Side-chain swaps in a minibinder against Marinomonas CheW

The starting design is a 70-residue minibinder that lays its first helix and the following loop across a surface formed largely by strands of the target, the chemotaxis protein CheW from Marinomonas.

Target sequence: MSELAPVKENGNALVESKKGEQLQYLTFKLIDETYGINVMQIKEVLRYSEIAPVPGAPAFVLGIVNLRGNVVTVVDTRVRFSLPECTISDDTRIIIIEHDGEQVGLLVDAVQEVFYLYQNEIEQSPSVGNDAALMFIQGVYQKEEELVILLELDKMFERADETLAIEEMS

Starting binder sequence: RYYYEQLSLEEKQRFREAYLRFYLRGNYETFDFSDPELVDRAYEQARPWVEAGDIDAVEEFFRRYFEENQ

A model of the two together, with the target as the first chain:
């Protein structure tokens, strides 16, 4: 009789099956573009602080930061997406994400908001080609006058090892 | 062992959303969700509101949480 756990306050499974899962994203800016990251992959959002450079690292690796004794690689997200380098400002943030127990920091121009959408509201990106910046895109969502580019974090991580052949050989 | 880790995905999302809403209102206090003991201790203090699904109350909890450590 009392199976409706009060953990579900909006529509039940019937509503979700018609619209898909409700997903929650934190948005951030790179230049004039808005991107979204699933909130469950975000471990921390830091103000920008001086980053220790790593000689010989790929161009999109800004360096490392020490978070409570843990060394975390910080990626310049603009460079990773083949965008012009940015100027650090008071709005600059480092979003710490986690994938398979590994943490990476994403340098972004600003964080904006948390918003909700249902999975079936995600439109497939028409630019699904081999453009390096677009290969990390899960899809897009039109939010009023703003297009939000939703990221697939697994693809963006690419596992610090950029060669997929290593996984095939293991 | 950790009560937070036993929450449903939706409950975990609400807790994280409440913190992020607090953060985005200009309260740039950091909270390390990768620290299970820290998260569980904070969750236990916010538990009544999390269980009630009252995201505004959980956001207010974070405001008080960081003010008490000024």
């Amino acid at each position: 009789m009392s199976e409706l756990a009060p953990v579900k306050e909006n529509g039940n499974a019937l509503v979700e099956s018609k619209k898909g899962e409700q997903l929650q994203y934190l948005t951030f800016k790179l230049i004039d573009e808005t991107y979204g990251i699933n909130v469950m992959q975000i471990k921390e959002v830091l103000r920008y602080s001086e980053i220790a450079p790593v000689p010989g690292a790929p161009a999109f690796v800004l360096g490392i930061v020490n978070l409570r004794g843990n060394v975390v690689t910080v990626v310049d997200t603009r460079v990773r997406f083949s965008l012009p380098e940015c100027t650090i400002s008071d709005d600059t943030r480092i979003i710490i994400i986690e994938h398979d127990g590994e943490q990476v920091g994403l340098l972004v121009d600003a964080v904006q908001e948390v918003f909700y959408l249902y999975q079936n509201e995600i439109e497939q990106s028409p630019s699904v080609g081999n453009d390096a910046a677009l290969m990390f895109i899960q899809g897009v969502y039109q939010k009023e006058e703003e297009l939000v580019i939703l990221l697939e974090l697994d693809k963006m991580f690419e596992r610090a090892d950029e060669t997929l052949a290593i996984e095939e050989m293991s | 062992r950790y009560y937070y880790e036993q929450l449903s995905l939706e409950e975990k999302q609400r807790f994280r959303e409440a913190y992020l809403r607090f953060y985005l209102r200009g309260n740039y206090e950091t909270f390390d969700f990768s620290d299970p003991e820290l998260v569980d201790r904070a969750y236990e203090q916010a538990r009544p509101w999390v269980e009630a699904g009252d995201i505004d109350a959980v956001e207010e909890f974070f405001r008080r949480y960081f003010e008490e450590n000024q």

Early in the helix, binder Leu9, Lys12, Gln13 and Arg16 gather around target Met40. Further along, binder Leu20, Tyr23 and Leu24 cover a patch that includes target Val39, Val45, Val111 and Val114. The binder's loop meets a charged region containing target Lys43, Glu44, Arg47 and Arg68.

All structures and effects on binding described here are computed estimates, presumably reasonable but not measured. Each round modifies the baseline, meaning the best design so far.

Round 1. The complex with the binder bearing Lys12→Arg is likely looser than the baseline complex. Either side chain rests against target Met40, and a contact with target Glu44 passes from binder Thr30 to Asp32. These small changes do not explain the loss, and Lys12 stays.

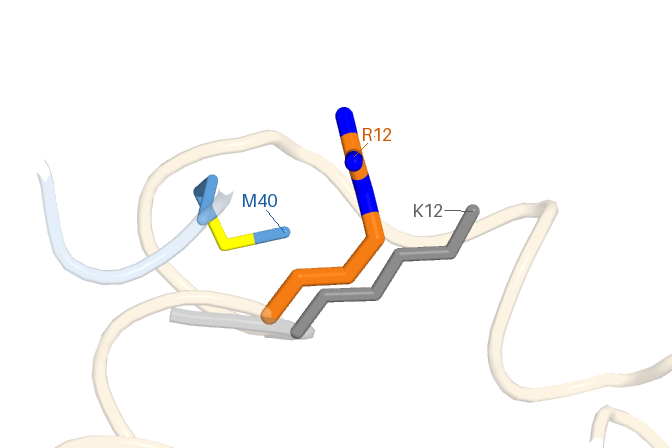
Lys12→Arg beside target Met40, with the old side chain in gray, the new one in orange and the target in blue. The close-ups each come from a single predicted structure, whose polar contacts are dashed; a bond that most other predictions lack is treated as absent in the text.

Round 2. With Phe22→Tyr and Tyr28→Asp in place, the binder is predicted to outbind the baseline. Position 22 makes no lasting target contact with either residue. In the loop, Tyr28 lies against target Arg47 and Arg93, whereas Asp28 forms a salt bridge with Arg47. Charge pairing is a plausible source of the gain, although this round cannot separate the swaps. Both are carried forward.

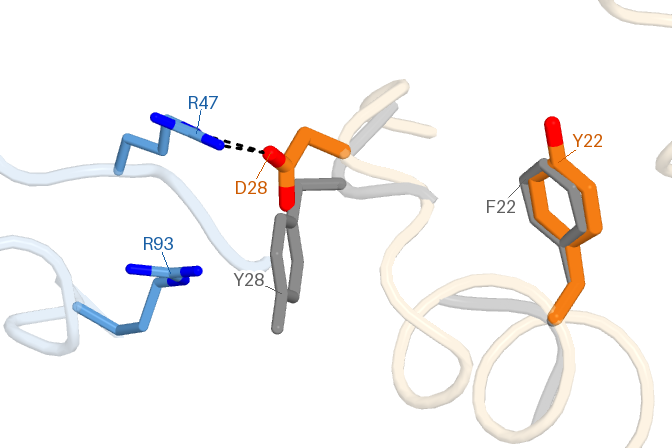
Tyr28→Asp and Phe22→Tyr, with target Arg47 and Arg93.

Round 3. Our model estimates that Asp28→Tyr diminishes binding. Tyrosine still touches target Arg47 but cannot form the salt bridge, and a regained hydrogen bond from binder Tyr23 to the backbone of target Val45 does not compensate. Because Tyr22 is unchanged, this reversal isolates the benefit of Asp28, which is retained.

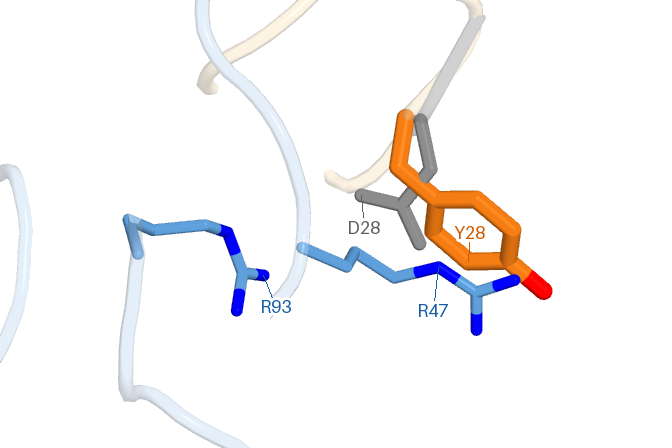
Asp28→Tyr, with target Arg47 and Arg93.

Round 4. With Leu9→Met, the binder is expected to bind less tightly. Leucine contacts target Glu21 and Met40, while methionine keeps only Met40. The branched, less flexible leucine may fit this end of the interface better, despite new contacts elsewhere with target Gln22 and Val39. The swap is dropped.

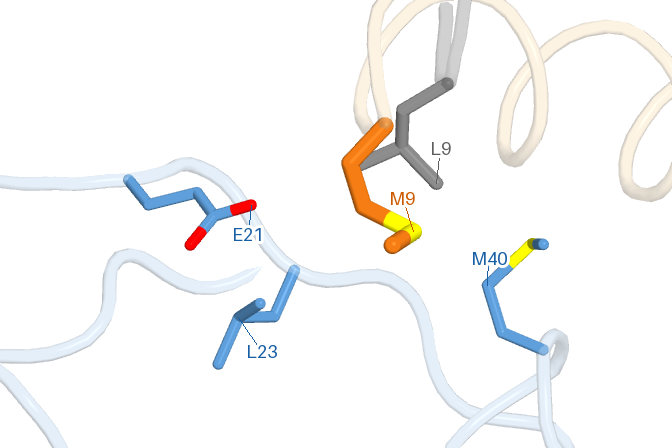
Leu9→Met, with target Glu21, Leu23 and Met40.

Round 5. Leu24→Tyr, within the binding helix, is predicted to strongly disfavor binding. Leucine nestles against the target strand at Val111, Gln112 and Glu113, whereas the tyrosine variant cannot be placed reliably on the target. A large ring with a polar tip may suit this site poorly. Leu24 stays.

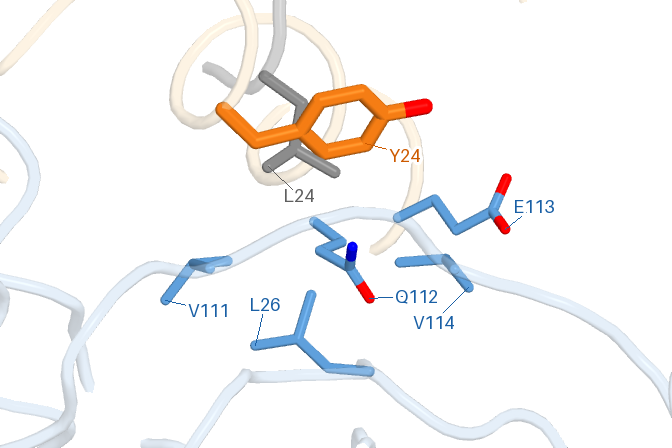
Leu24→Tyr, with target Leu26 and Val111 through Val114.

Round 6. The complex formed with Tyr23→Phe is likely looser than the baseline complex. Phenylalanine preserves the ring's contacts with target Val45 and Arg93 but loses the hydrogen bond to Arg93. Since only the hydroxyl is removed, that bond probably contributes, and Tyr23 is kept.

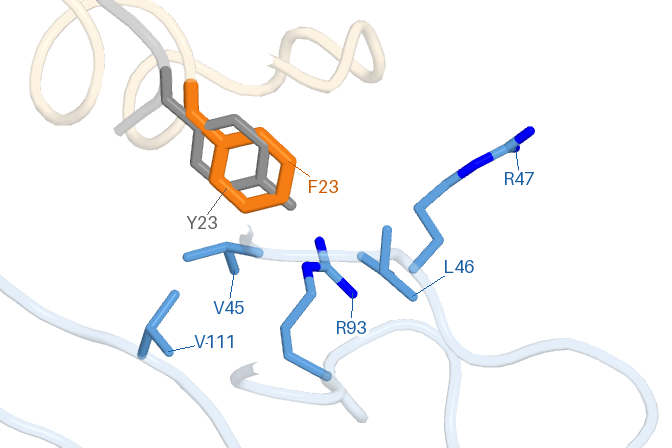
Tyr23→Phe, with target Val45, Arg93 and nearby residues.

Round 7. With Leu24→Met and Phe33→Lys, the modelled binder falls far short of the baseline. No dependable bound arrangement emerges. In the baseline, Leu24 sits on the target strand, while Phe33 in the loop lies against target Lys43 and shares a backbone hydrogen bond with it. A lysine there might repel Lys43, but either swap could be responsible. Neither is kept.

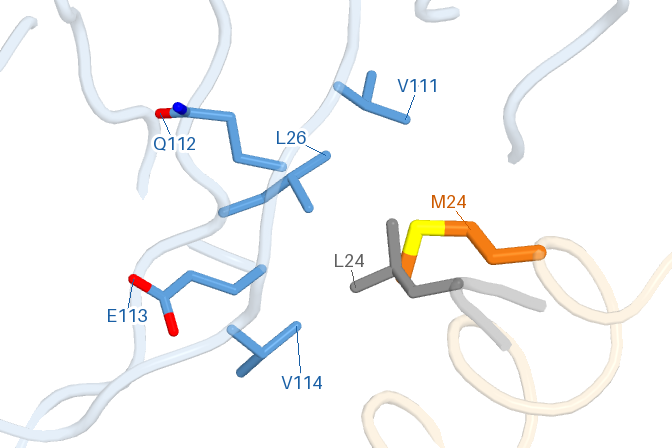
Leu24→Met, with target Leu26 and Val111 through Val114.

Round 8. Our model estimates that Gln13→His together with Phe33→Trp greatly diminishes binding. Baseline Gln13 hydrogen-bonds to the backbone of target Gln22 and Gln24. Histidine may not reproduce those bonds, and tryptophan may be too bulky beside target Lys43. The variant's placement is too uncertain to tell, and both swaps are discarded.

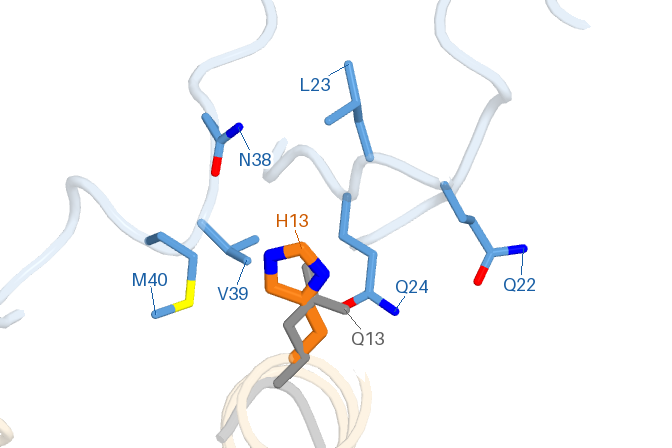
Gln13→His, with target Gln22, Gln24, Met40 and their neighbors.

Round 9. With Asp32→Gly, the binder is expected to bind much less tightly. Aspartate forms a salt bridge with target Arg68 despite lying near the like-charged target Glu44. Glycine only grazes these residues. Losing the bridge, and perhaps loosening the loop, seems to outweigh any relief from repulsion, so Asp32 remains.

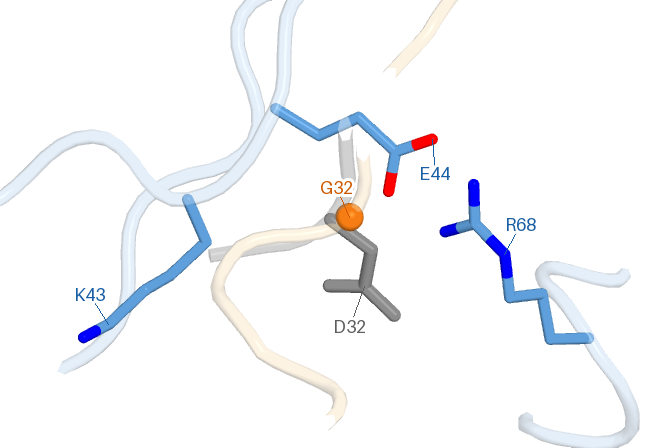
Asp32→Gly, with target Lys43, Glu44 and Arg68.

Round 10. Glu17→His in the helix and Asp32→Glu in the loop are together predicted to strongly disfavor binding. Baseline Glu17 hydrogen-bonds to target Gln24 and Tyr116. Histidine could disturb those bonds, and the longer Glu32 could misalign the bridge to target Arg68. Without a reliable model of this complex, both ideas remain conjecture. The baseline stands.

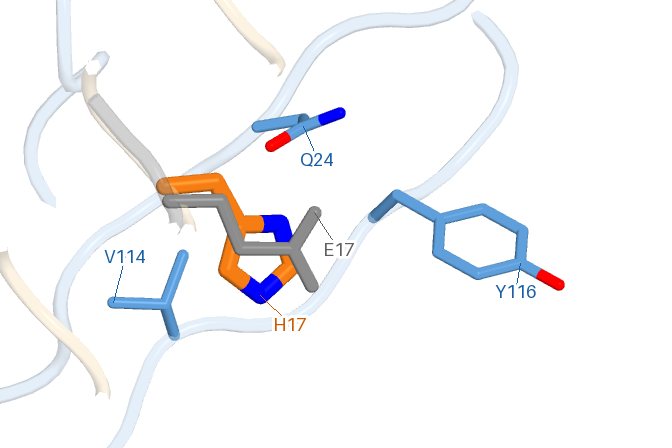
Glu17→His, with target Gln24, Val114 and Tyr116.

Round 11. The complex with the binder bearing Lys12→Phe is likely far looser than the baseline complex. Lysine lies against target Met40, but the phenylalanine variant finds no convincing position on the target. Considered alongside arginine, this suggests that the site prefers a slender, flexible side chain to a broad, flat group. Lys12 is retained.

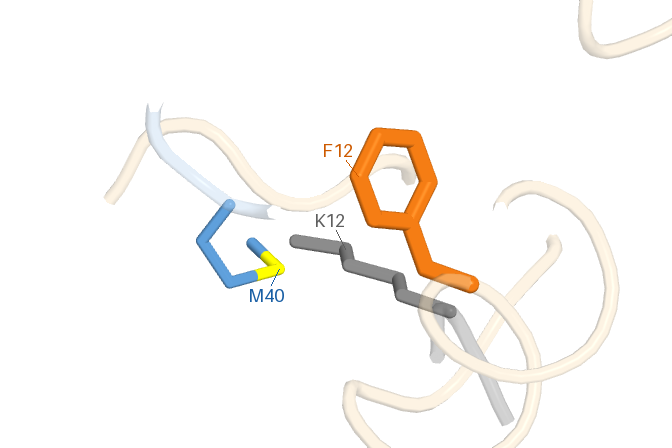
Lys12→Phe, with target Met40.

Round 12. With Leu7→Ala in place, the binder is predicted to outperform the baseline. This residue lies in the loop before the first helix and has no persistent target contact in either form. Elsewhere, binder Tyr23 regains its bond to the backbone of target Val45, and binder Asp32 touches target Glu44. The effect is presumably indirect. Ala7 joins the baseline.

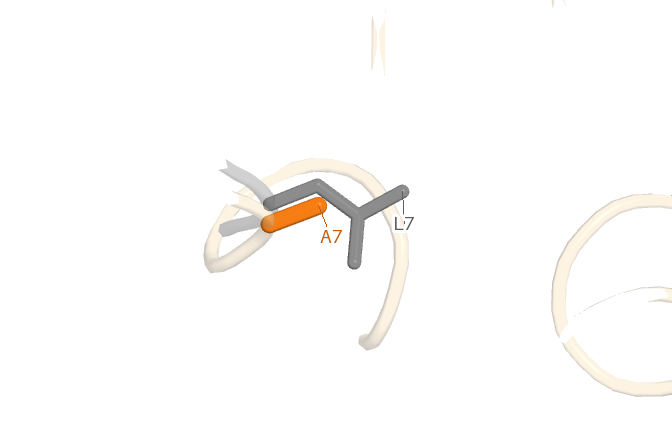
Leu7→Ala, with no target residue close enough to be drawn.

Round 13. Our model estimates that Phe33→Asn sharply diminishes binding. Asparagine keeps the backbone pairing with target Lys43 and adds another hydrogen bond to that backbone. Other contacts shift, however, with binder Leu9 leaving target Met40 and binder Gln13 and Tyr23 losing bonds to the target backbone. The aromatic ring may help seat the binder in a way that an added bond cannot replace. Phe33 stays.

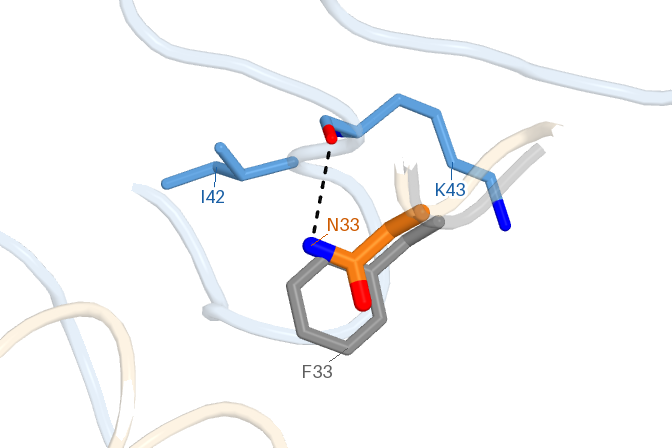
Phe33→Asn, with target Ile42 and Lys43.

Round 14. With Leu24→Met and Phe33→Asp, the binder is expected to bind far less tightly. Aspartate could in principle pair with target Lys43, yet no trustworthy complex results. Both charges at position 33 have now fared badly, although each came with Met24, whose share is unknown. Neither swap is adopted.

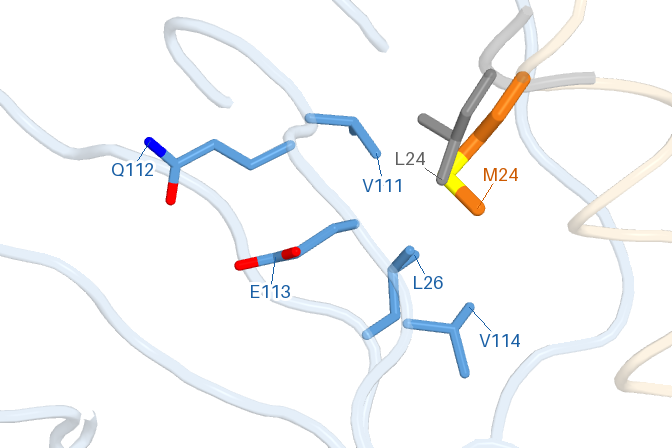
Leu24→Met, with target Leu26 and Val111 through Val114.

Round 15. Arg14→Trp in the helix, combined with Asp28→Ala in the loop, is predicted to strongly disfavor binding. Position 14 only brushes target Gln24 before and after, while Ala28 gives up the salt bridge and nearly all contact with target Arg47. That loss agrees with round 3, though tryptophan may also contribute. The baseline is unchanged.

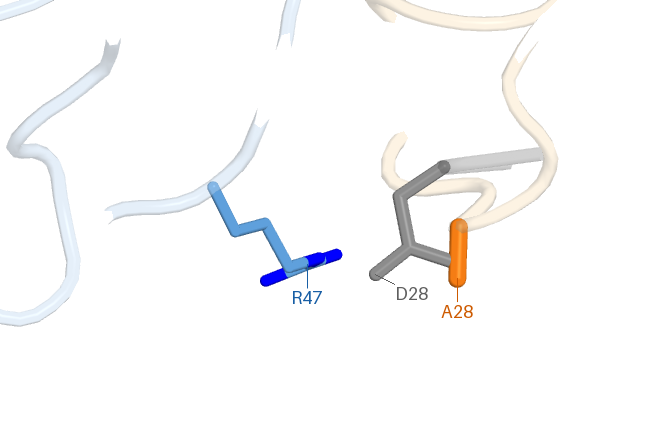
Asp28→Ala, with target Arg47.

Round 16. The complex formed with Glu17→Gly and Leu24→Tyr is likely much looser than the baseline complex. Glycine loses the hydrogen bond to target Gln24 and may destabilize the helix. Tyrosine does find a position here, trading target Val111 for Val114 and bonding to the latter's backbone. The new bond evidently does not rescue the pair, and both are dropped.

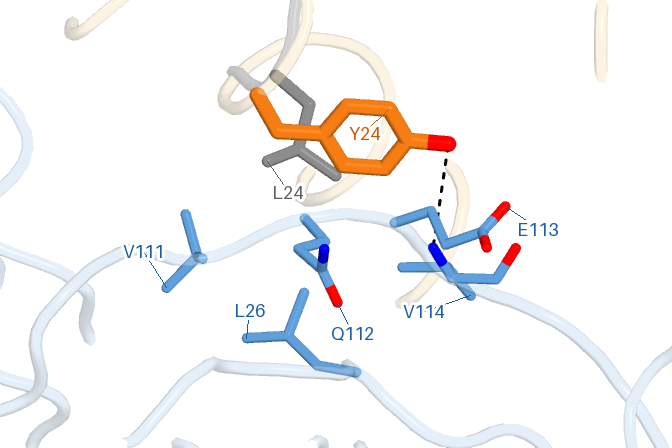
Leu24→Tyr, with target Leu26 and Val111 through Val114.

Round 17. With Ile55→Val in place, the modelled binder appears to outbind the baseline. Neither residue, in the third helix, makes sustained contact with the target. Binder Gln13 gains a backbone hydrogen bond to target Gln24 and a contact with target Tyr116, while binder Glu17 and Tyr23 lose bonds to target Gln24 and Val45, respectively. These mixed changes do not clearly explain the gain. Val55 is carried forward.

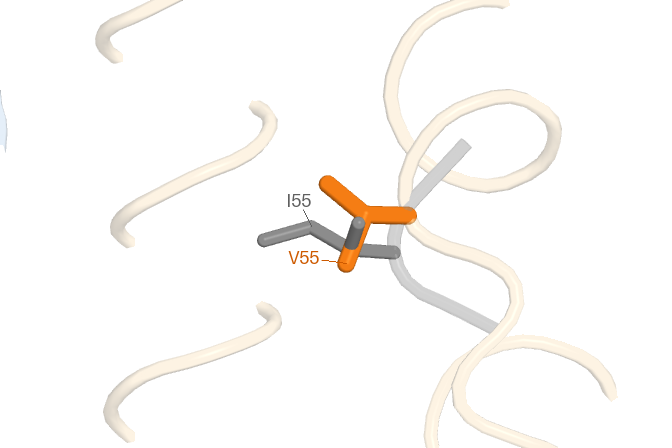
Ile55→Val, with no target residue close enough to be drawn.

Round 18. Our model estimates that Leu20→Val with Leu24→Ser greatly diminishes binding. Baseline Leu20 covers target Val39 and Val114, next to the strand contacts of binder Leu24. Shortening both side chains, and making one polar, probably removes needed hydrophobic packing, and the variant has no well-defined placement. Neither swap is kept.

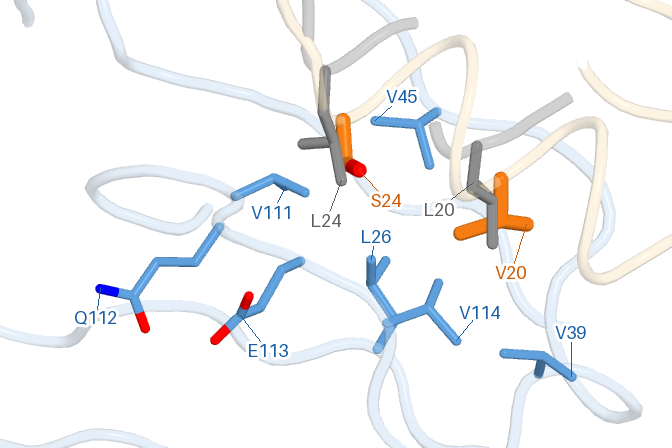
Leu24→Ser and Leu20→Val, with target Val39, Val45, Val111, Val114 and nearby residues.

The best design overall carries Leu7→Ala, Phe22→Tyr, Tyr28→Asp and Ile55→Val. It is predicted to bind far better than the starting design, and its interface is modelled with confidence.

Final binder sequence: RYYYEQASLEEKQRFREAYLRYYLRGNDETFDFSDPELVDRAYEQARPWVEAGDVDAVEEFFRRYFEENQ

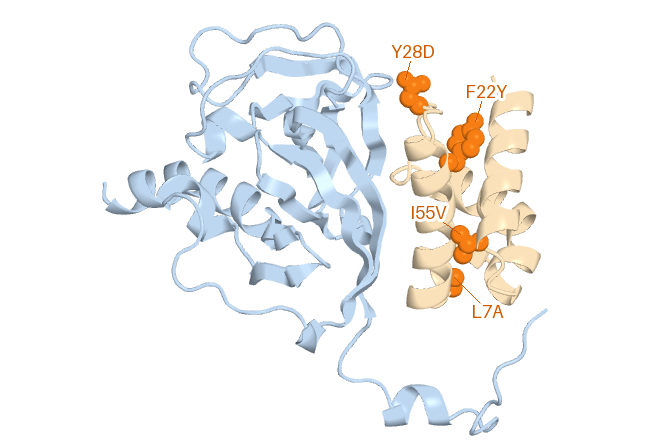
The final complex, with the target in pale blue, the binder in pale orange and the side chains that differ from the start as orange spheres.

For this target, the predictions favor a helix with a hydrophobic patch flanked by hydrogen bonds. On the binder, that means leucines at 20 and 24 over the target's valines, Leu9 and Lys12 against target Met40, and Tyr23 offering its hydroxyl to target Arg93. Binder Gln13 and Glu17 supply polar contacts around target Gln24 and Tyr116, although they, like Leu20, are changed only in paired swaps.

In the binder's loop, the predictions favor aspartates at 28 and 32, facing target Arg47 and Arg68, and phenylalanine at 33 against target Lys43. They argue against removing either acid, placing bulky rings at 12 or 24, or making position 33 polar. Smaller side chains away from the interface, as at 7 and 55, can improve predicted binding for reasons the contacts leave open.